# Reading a greasy spot in an acidic patch: antibody design against an Mga-type protein

An isoleucine sits on a helix with glutamates for neighbours: one greasy side chain in a ring of negative charge. Any binder landing here has to satisfy both. The target is an Mga helix-turn-helix domain-containing protein from Bacillota, and the binder is an antibody Fv, a VH paired with a VL.

Nothing here has been measured: the structures are predicted, and the effect of each change is inferred from how a structure prediction model scores the interface.

Target sequence: MYYLGVPNMAQKGMKMVNTQLLKKKIKSSGLKMKYLAKKLGISQYGLSLKIDGVNEFKASEIKIISQELKIGPEEKEIIFFT

Starting design, VH and VL: VH: QVQLVQSGAEVKKPGSSVKVSCKASGGNLDDLLISWVRQAPGQGLEWMGWIFLKSGLSNYAQKFQGRVIITADESSNTAYMELNSLKSEDTAVYYCAKLKVVRLSGGVPGFTLVFAIWGQGTMVTVSS VL: DIVLTQTPLSLPVSLGDQASISCRSSQSLLASSGDNYLHWYLQKPGQSPKLLIYKASNRASGVPDRFSGSGSGTDFTLKISRVEAEDLGVYFCSQAQSPDPLTFGAGTKLELK

Folding the sequences together gives this model.
Amino acid sequence: MYYLGVPNMAQKGMKMVNTQLLKKKIKSSGLKMKYLAKKLGISQYGLSLKIDGVNEFKASEIKIISQELKIGPEEKEIIFFT
Amino acid sequence: QVQLVQSGAEVKKPGSSVKVSCKASGGNLDDLLISWVRQAPGQGLEWMGWIFLKSGLSNYAQKFQGRVIITADESSNTAYMELNSLKSEDTAVYYCAKLKVVRLSGGVPGFTLVFAIWGQGTMVTVSS
Amino acid sequence: DIVLTQTPLSLPVSLGDQASISCRSSQSLLASSGDNYLHWYLQKPGQSPKLLIYKASNRASGVPDRFSGSGSGTDFTLKISRVEAEDLGVYFCSQAQSPDPLTFGAGTKLELK
Repeated sequence: MYYLGVPNMAQKGMKMVNTQLLKKKIKSSGLKMKYLAKKLGISQYGLSLKIDGVNEFKASEIKIISQELKIGPEEKEIIFFT
Repeated sequence: QVQLVQSGAEVKKPGSSVKVSCKASGGNLDDLLISWVRQAPGQGLEWMGWIFLKSGLSNYAQKFQGRVIITADESSNTAYMELNSLKSEDTAVYYCAKLKVVRLSGGVPGFTLVFAIWGQGTMVTVSS
Repeated sequence: DIVLTQTPLSLPVSLGDQASISCRSSQSLLASSGDNYLHWYLQKPGQSPKLLIYKASNRASGVPDRFSGSGSGTDFTLKISRVEAEDLGVYFCSQAQSPDPLTFGAGTKLELK
């Protein structure tokens, strides 16, 4: 890791967000990426990086996006590995 | 606690379809994850897929992709498994089961799944 | 896919015997936490399967302490210290390293001699 405050590639093999399941939830919700990004206080590009597993979701972001997508507790575990 | 009750036994012709129901009742029905597993006579268990009852989020075993449709009716707390293009080797007892998410120890990210509660099973016989 | 190989496929016993059932995984089931993604189920004659052991060594609620699970990585064992009549049936190991796919061993039938 060579970026301050960002988990790096040296942690390869750790479980990350389940991109396929999260994309399914977003699609079925009908909510737009612009709307979700605004709710999280980040750019659309920043959100896409988190969804694709390039960057981690913060705990606060998981809470907000789960509320918006109506993700329940066990569903949250499976999607966000937490 | 949660109980899972399945629809009755079915006898089907090759090439037809079957739809088995699994009604959840009792206990806490929020965030219910239902899996389908089948067992051919004298054989082992084979996972088919799962669905979150309320949200409808689902996933299928690759072997059954394209032949199985797993759905849920939130209002009746019922999950369904439909298997199309039936063959004699599809003769089996079909179970629904509640999957429980079990966290890994020590705050390490990750989880495992256990089949915590099982329905009584539904015999589906496919005969030519 | 992760293949689970159980041995023996049939285990004849007398009541009161110690029984030992093996499950071998084609891939390591050991997580960085030290947990293993390996679980055991018992299917009694004419019944649905029931959870016995989760994460290799943890007994499910209501499971008697004569049942114990051990092993790590690729090799796992279920032991019954003293077989009782209600222990007869088919034992399955299962793995859930991820939510897809979930796989099972072929089963070990514990039966009277």

Antibody residues are numbered sequentially along each chain. The isoleucine is target Ile78, and its acidic neighbours are Glu74, Glu75 and Glu77. In the starting model, VH Phe52, Val101 and Phe111 pack against Ile78, while VH Arg103 forms a salt bridge with Glu77. Nearby, VH Trp50 and Leu57 cover target Leu21. Each mutant below is compared with the working design, the best so far.

## VH N59R/L99M

Problem: VH Asn59, in CDR-H2, only grazes target Lys24, and VH Leu99, in CDR-H3, only grazes Glu74. What happens if they become arginine and methionine?

Solution: The mutant is expected to reduce affinity sharply, so the working design stays. The model finds no dependable placement, leaving no new contacts to read. One possible reason is that Arg59 brings positive charge towards Lys24.

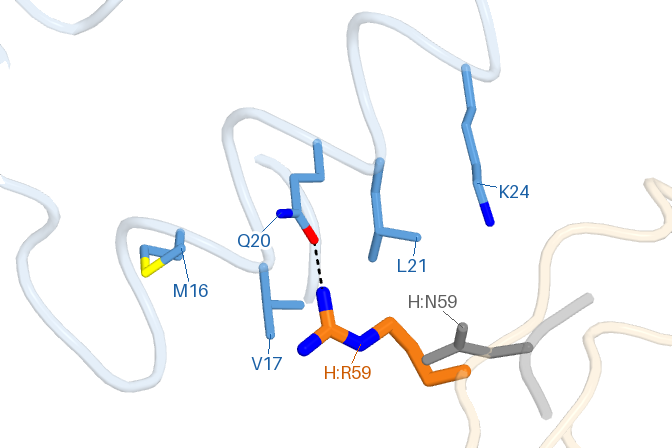
VH N59R near target Met16, Val17, Gln20, Leu21 and Lys24, with the old side chain gray, the new one orange and target residues blue. Here and below, any dashes link polar atoms that lie close in one sampled model; the text goes by what most predictions agree on, which may be fewer bonds.

## VH D31S/L57E

Problem: VH Asp31, in CDR-H1, hydrogen-bonds to the backbone of target Glu74 and Glu75, yet its own negative charge lies close to theirs. VH Leu57, in CDR-H2, packs on Leu21, Lys24 and Glu75. Do serine and glutamate serve better?

Solution: By the score, this mutant is far inferior, and the starting design remains in place. Its pose is too uncertain to interpret. Glu57 probably hurts by putting a charge where a greasy side chain had packed, but the pair cannot be separated.

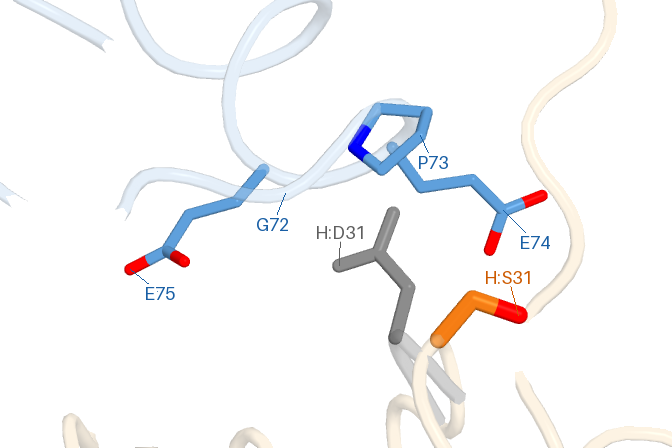
VH D31S, laid onto the earlier design's pose, near target Gly72, Pro73, Glu74 and Glu75.

## VH R103K/F111H with VL S32A

Problem: In CDR-H3, VH Arg103 pairs with target Glu77, and VH Phe111 packs on Glu77 and Ile78. VL Ser32, in CDR-L1, has no steady target contact. How do lysine, histidine and alanine compare?

Solution: The modelled interface improves, and this mutant becomes the working design. Lys103 keeps both the packing and the salt bridge with Glu77. His111 still packs on Ile78 and adds side-chain hydrogen bonds to the backbone of Glu77 and Phe81, although the backbone bond between VH Gly110 and Phe81 disappears. Ala32 touches nothing steadily. A likely reason for the gain is that histidine can hydrogen-bond where phenylalanine cannot.

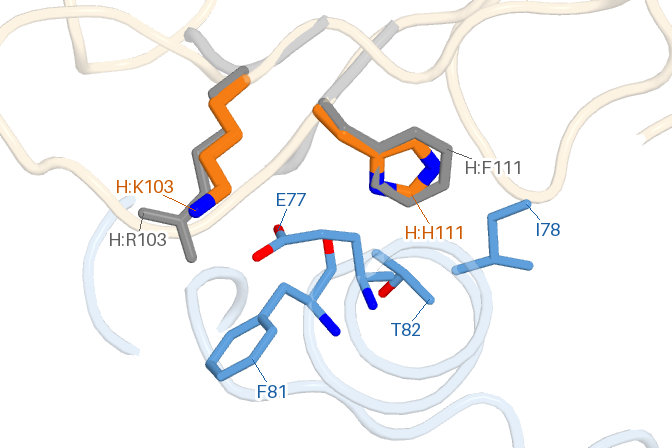
VH F111H and R103K near target Glu77, Ile78, Phe81 and Thr82.

## VH S58A/V101P

Problem: VH Ser58, in CDR-H2, hydrogen-bonds to target Lys24 through its backbone, and VH Val101, in CDR-H3, packs on Glu74, Glu77 and Ile78. Can alanine and proline take over?

Solution: Predicted affinity falls steeply, and the substitutions are dropped. No reliable pose emerges. Alanine could in principle keep a backbone bond, so the stiff proline may be the greater disturbance, though this mutant cannot prove it.

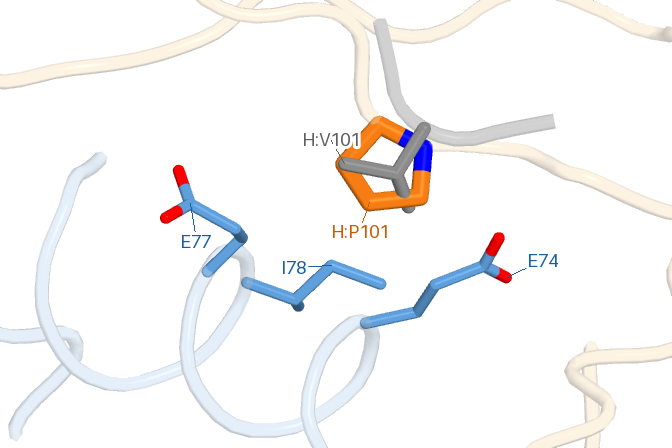
VH V101P near target Glu74, Glu77 and Ile78.

## VH A116D with VL L30G

Problem: VH Ala116, in CDR-H3, and VL Leu30, in CDR-L1, both lack steady target contacts. Does changing them to aspartate and glycine matter at all?

Solution: It does: the mutant is superior by the score and is carried forward. Neither new residue reaches the target steadily. Elsewhere, VH His111 gains a backbone-to-backbone hydrogen bond with target Phe81, but the contacts do not show how the substitutions would cause this.

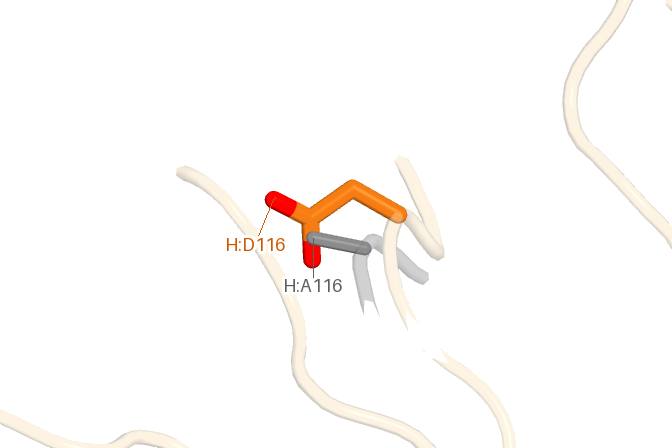
VH A116D, with no target residue close enough to be drawn.

## VH L33F with VL Y37N/S98Y

Problem: VH Leu33, in CDR-H1, skims target Ile78. VL Ser98, in CDR-L3, packs on Thr82, and VL Tyr37, in CDR-L1, has no steady contact. What do phenylalanine, tyrosine and asparagine do, respectively?

Solution: The modelled interface deteriorates badly, so the working design is kept. Yet Phe33 now packs on Ile78, and Tyr98 packs on Asn18 and Leu21 and hydrogen-bonds to Asn18. VH Val101 also gains a backbone hydrogen bond to Glu74. Against that, Ser98's packing on Thr82, VH Leu57's packing on Lys25 and the backbone bond between VH His111 and Phe81 are lost. The bulkier side chains may crowd the site.

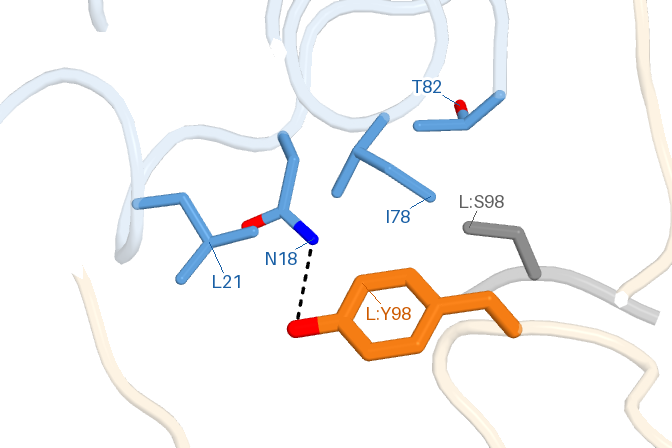
VL S98Y near target Asn18, Leu21, Ile78 and Thr82.

## VH G110D/H111T

Problem: VH Gly110 lightly touches target Glu77, Phe81 and Thr82, beside the well-connected His111. Could aspartate and threonine make more of this stretch of CDR-H3?

Solution: A large loss of affinity is expected, and neither substitution is adopted. Asp110 does gain a salt bridge with target Lys15, and VL Pro99 picks up packing on Ile78 and Thr82. But Thr111 keeps only the backbone bond to Phe81, while VH Lys103 stops packing on Glu77 and VL Ser98 on Thr82. Losing histidine's side-chain hydrogen bonds is a plausible cause.

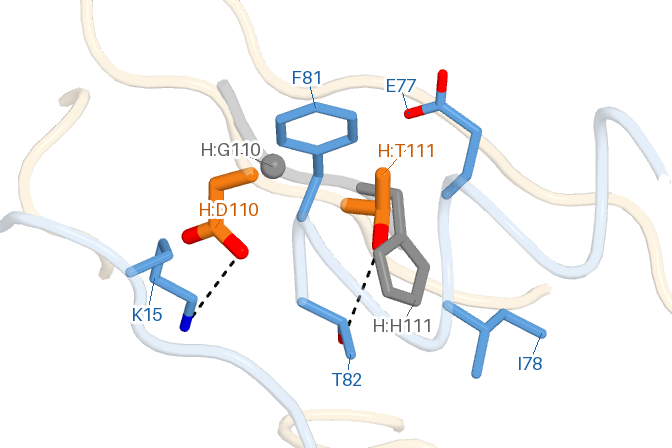
VH H111T and G110D near target Lys15, Glu77, Ile78, Phe81 and Thr82.

## VH L29S with VL A32S

Problem: VH Leu29, in CDR-H1, has no steady target contact, whereas VL Ala32 now packs on target Lys12. What if both become serine?

Solution: The score favors the double serine mutant, which becomes the working design. Ser29 makes no steady contact, and Ser32 gives up the packing on Lys12. The contacts therefore leave the improvement unexplained.

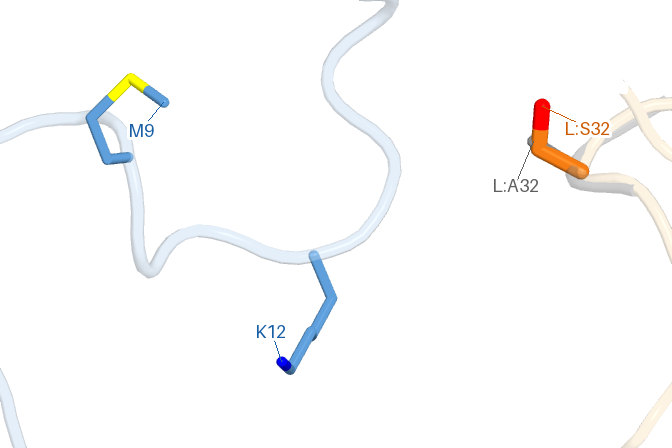
VL A32S near target Met9 and Lys12.

## VH W50Q/N59D

Problem: VH Trp50, in CDR-H2, packs on target Leu21 and Ile78, with Asn59 grazing Leu21 and Lys24. Would glutamine and an acidic partner for the lysine be preferable?

Solution: This mutant is far inferior by the score and goes no further. Asp59 does form a salt bridge with Lys24 and packs on Leu21, but Gln50 has no steady contact, and VH Leu57 loses its packing on Lys25 and Ile79. The likely cost is replacing a large aromatic surface with a smaller, polar side chain.

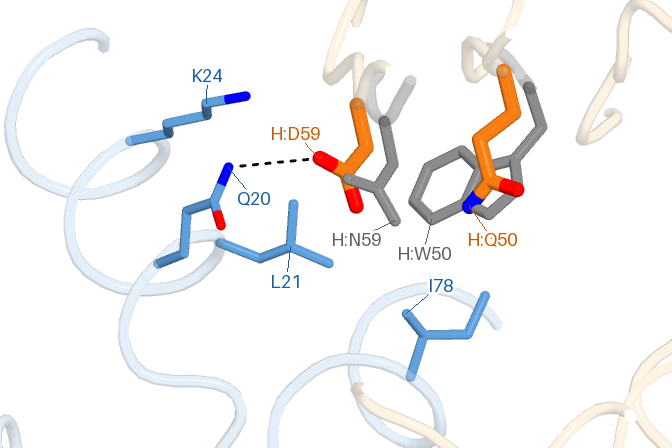
VH N59D and W50Q near target Gln20, Leu21, Lys24 and Ile78.

## VH V101Y with VL S98T

Problem: VH Val101 packs on target Glu74, Glu77 and Ile78, and VL Ser98 on Thr82. Is there room for tyrosine and threonine?

Solution: Affinity is expected to drop heavily, leaving the working design unchanged. Tyr101 hydrogen-bonds to the backbone of Glu74 and still packs on Glu77 and Ile78, but the whole pose shifts. VH Lys103 loses its salt bridge with Glu77, His111 loses its hydrogen bond to that residue's backbone, and Thr98 has no steady contact. VH Asp30 also ends up near the like-charged Glu74. Tyrosine's extra size may drive the shift.

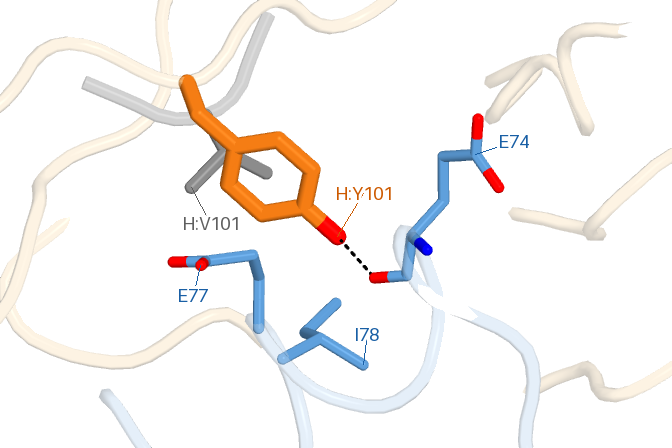
VH V101Y near target Glu74, Glu77 and Ile78, with the old binder laid onto the new pose.

## VH F52I with VL S98D

Problem: VH Phe52, in CDR-H2, packs on target Glu74, Glu75 and Ile78. Can isoleucine replace it while VL Ser98 becomes aspartate?

Solution: The predicted interface is much weaker, and the mutant is set aside without a trustworthy pose. Isoleucine is greasy but lacks an aromatic ring, which may matter here; Asp98 could also contribute.

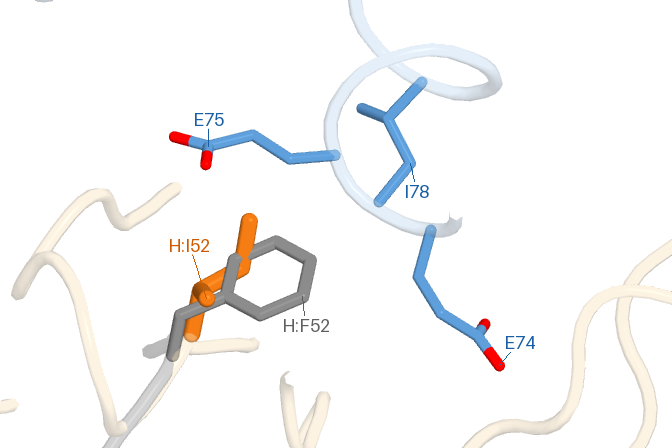
VH F52I near target Glu74, Glu75 and Ile78.

## VH F52L with VL S98R

Problem: Does leucine suit position 52 of VH, with arginine at VL position 98, facing target Thr82?

Solution: Not according to the score, which drops far below that of the working design. Again no contacts can be read with confidence. Leucine, too, lacks the ring, though the large, charged Arg98 is an equally possible culprit.

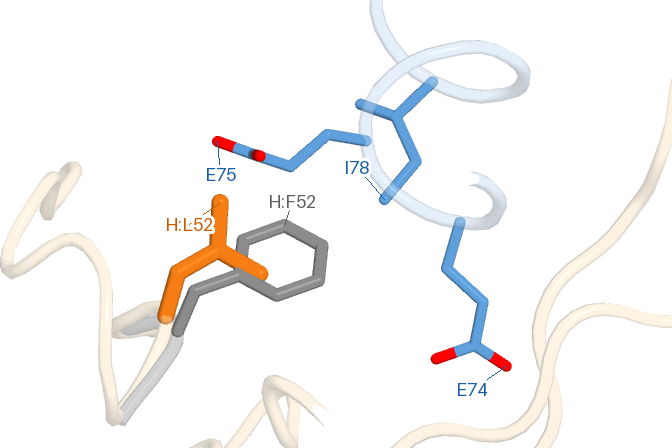
VH F52L, laid onto the earlier design's pose, near target Glu74, Glu75 and Ile78.

## VH L57Y/V101H/P109D

Problem: VH Leu57 packs on target Leu21, Lys24, Lys25, Glu75 and Ile79, Val101 on Glu74, Glu77 and Ile78, and Pro109 on Lys15 and Phe81. How do tyrosine, histidine and aspartate fare?

Solution: The triple mutant is predicted to bind far less well, so none of it is retained. Its placement is unresolved. All three substitutions add polarity where less polar side chains had packed, a plausible but unseparated cause.

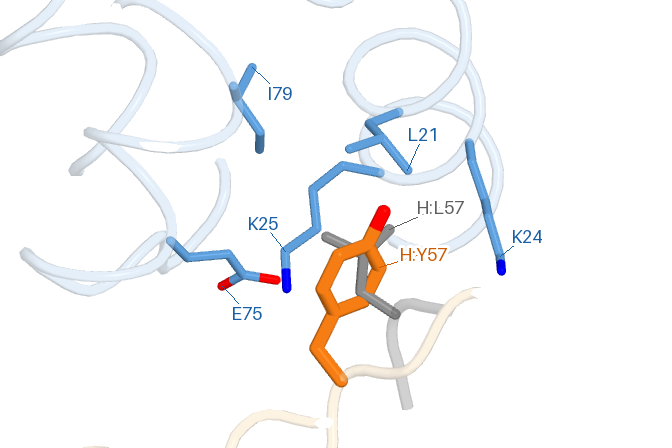
VH L57Y near target Leu21, Lys24, Lys25, Glu75 and Ile79.

## VH F52G/L113F

Problem: What if VH Phe52 loses its side chain altogether, while VH Leu113, in CDR-H3 against target Ile78, becomes phenylalanine?

Solution: The modelled interface suffers a large setback, and the working design holds. Gly52 only brushes Glu75, whereas Phe113 still packs on Ile78. VH Leu33 gains packing on Glu74 and Glu75, but VH Leu57 loses it on Lys25 and Glu75. The missing bulk at position 52 is the likeliest reason.

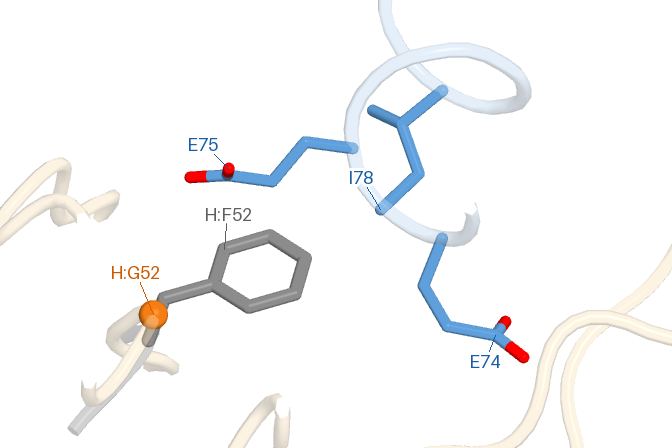
VH F52G near target Glu74, Glu75 and Ile78.

## VH D31P/F52I with VL S98R

Problem: VH Asp31 now sits near the like-charged target Glu75 without a hydrogen bond. Does proline there help, alongside isoleucine at VH 52 and arginine at VL 98?

Solution: The combination is expected to reduce affinity greatly and is not kept. With no confident placement, the effect of removing Asp31's charge stays hidden behind the other two changes.

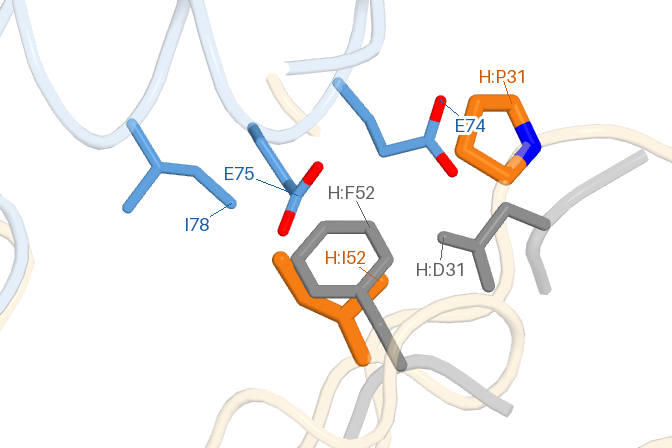
VH F52I and D31P near target Glu74, Glu75 and Ile78.

## VH S29L/H111F

Problem: VH Ser29 has no steady contact, while His111 bonds to the backbone of target Glu77 and Phe81. What do leucine and phenylalanine, the starting residues, do in the present context?

Solution: They make the mutant far inferior by the score, and the working design stands. Phe111 packs broadly on Glu77, Ile78, Phe81 and Thr82, and VH Asp31 regains a hydrogen bond to the backbone of Glu74. However, His111's hydrogen bonds vanish, as does packing by VH Leu113 on Ile78 and VL Ser98 on Thr82. The lost hydrogen bonds probably outweigh the added greasy contact.

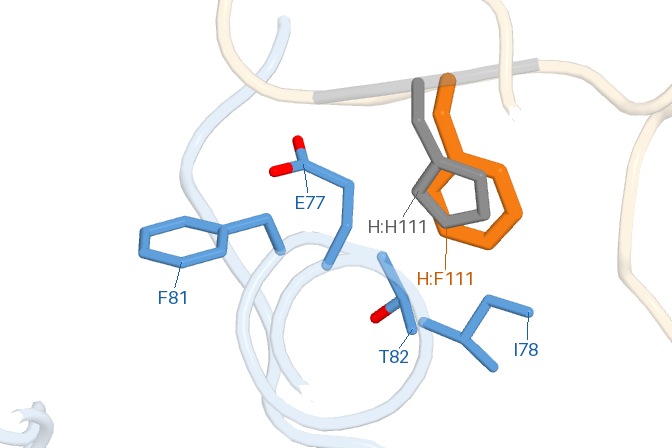
VH H111F near target Glu77, Ile78, Phe81 and Thr82.

## The final design

The best design carries VH L29S/R103K/F111H/A116D and VL L30G; VL position 32 is back to its original serine. Its predicted advantage over the start is large.

Final design, VH and VL: VH: QVQLVQSGAEVKKPGSSVKVSCKASGGNSDDLLISWVRQAPGQGLEWMGWIFLKSGLSNYAQKFQGRVIITADESSNTAYMELNSLKSEDTAVYYCAKLKVVKLSGGVPGHTLVFDIWGQGTMVTVSS VL: DIVLTQTPLSLPVSLGDQASISCRSSQSLGASSGDNYLHWYLQKPGQSPKLLIYKASNRASGVPDRFSGSGSGTDFTLKISRVEAEDLGVYFCSQAQSPDPLTFGAGTKLELK

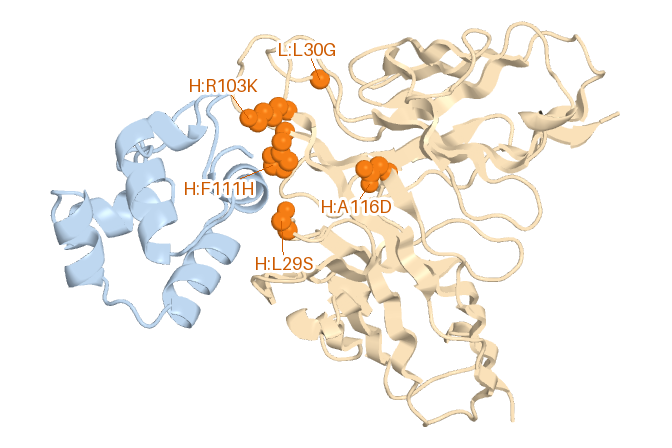
The whole final complex, with the target pale blue, the binder pale orange and the side chains that differ from the start shown as orange spheres.

## What this target wants from a binder

The predictions favor a greasy core over target Ile78 and Leu21, edged by polar contacts. At VH 52, keep phenylalanine: isoleucine, leucine and glycine all sit in losing mutants. Trp50, Leu57 and Val101 also look worth keeping, since every mutant altering them scores far worse, though always with other changes alongside.

At VH 103, a positive charge suits Glu77, and both arginine and lysine provide it. At VH 111, histidine is favored over phenylalanine in two different contexts, and threonine also fares poorly, which points to its hydrogen bonds with the target's backbone. At VL 98, small serine is the safest choice: every replacement tried appears in a losing mutant.

Avoid trading packed greasy side chains for polar or charged ones, and be wary of bulk near Thr82. A new salt bridge, whether to Lys15 or Lys24, did not rescue a mutant that lost contacts elsewhere. Finally, some predicted gains came with changes that never touch the target, so positions away from the interface deserve testing too.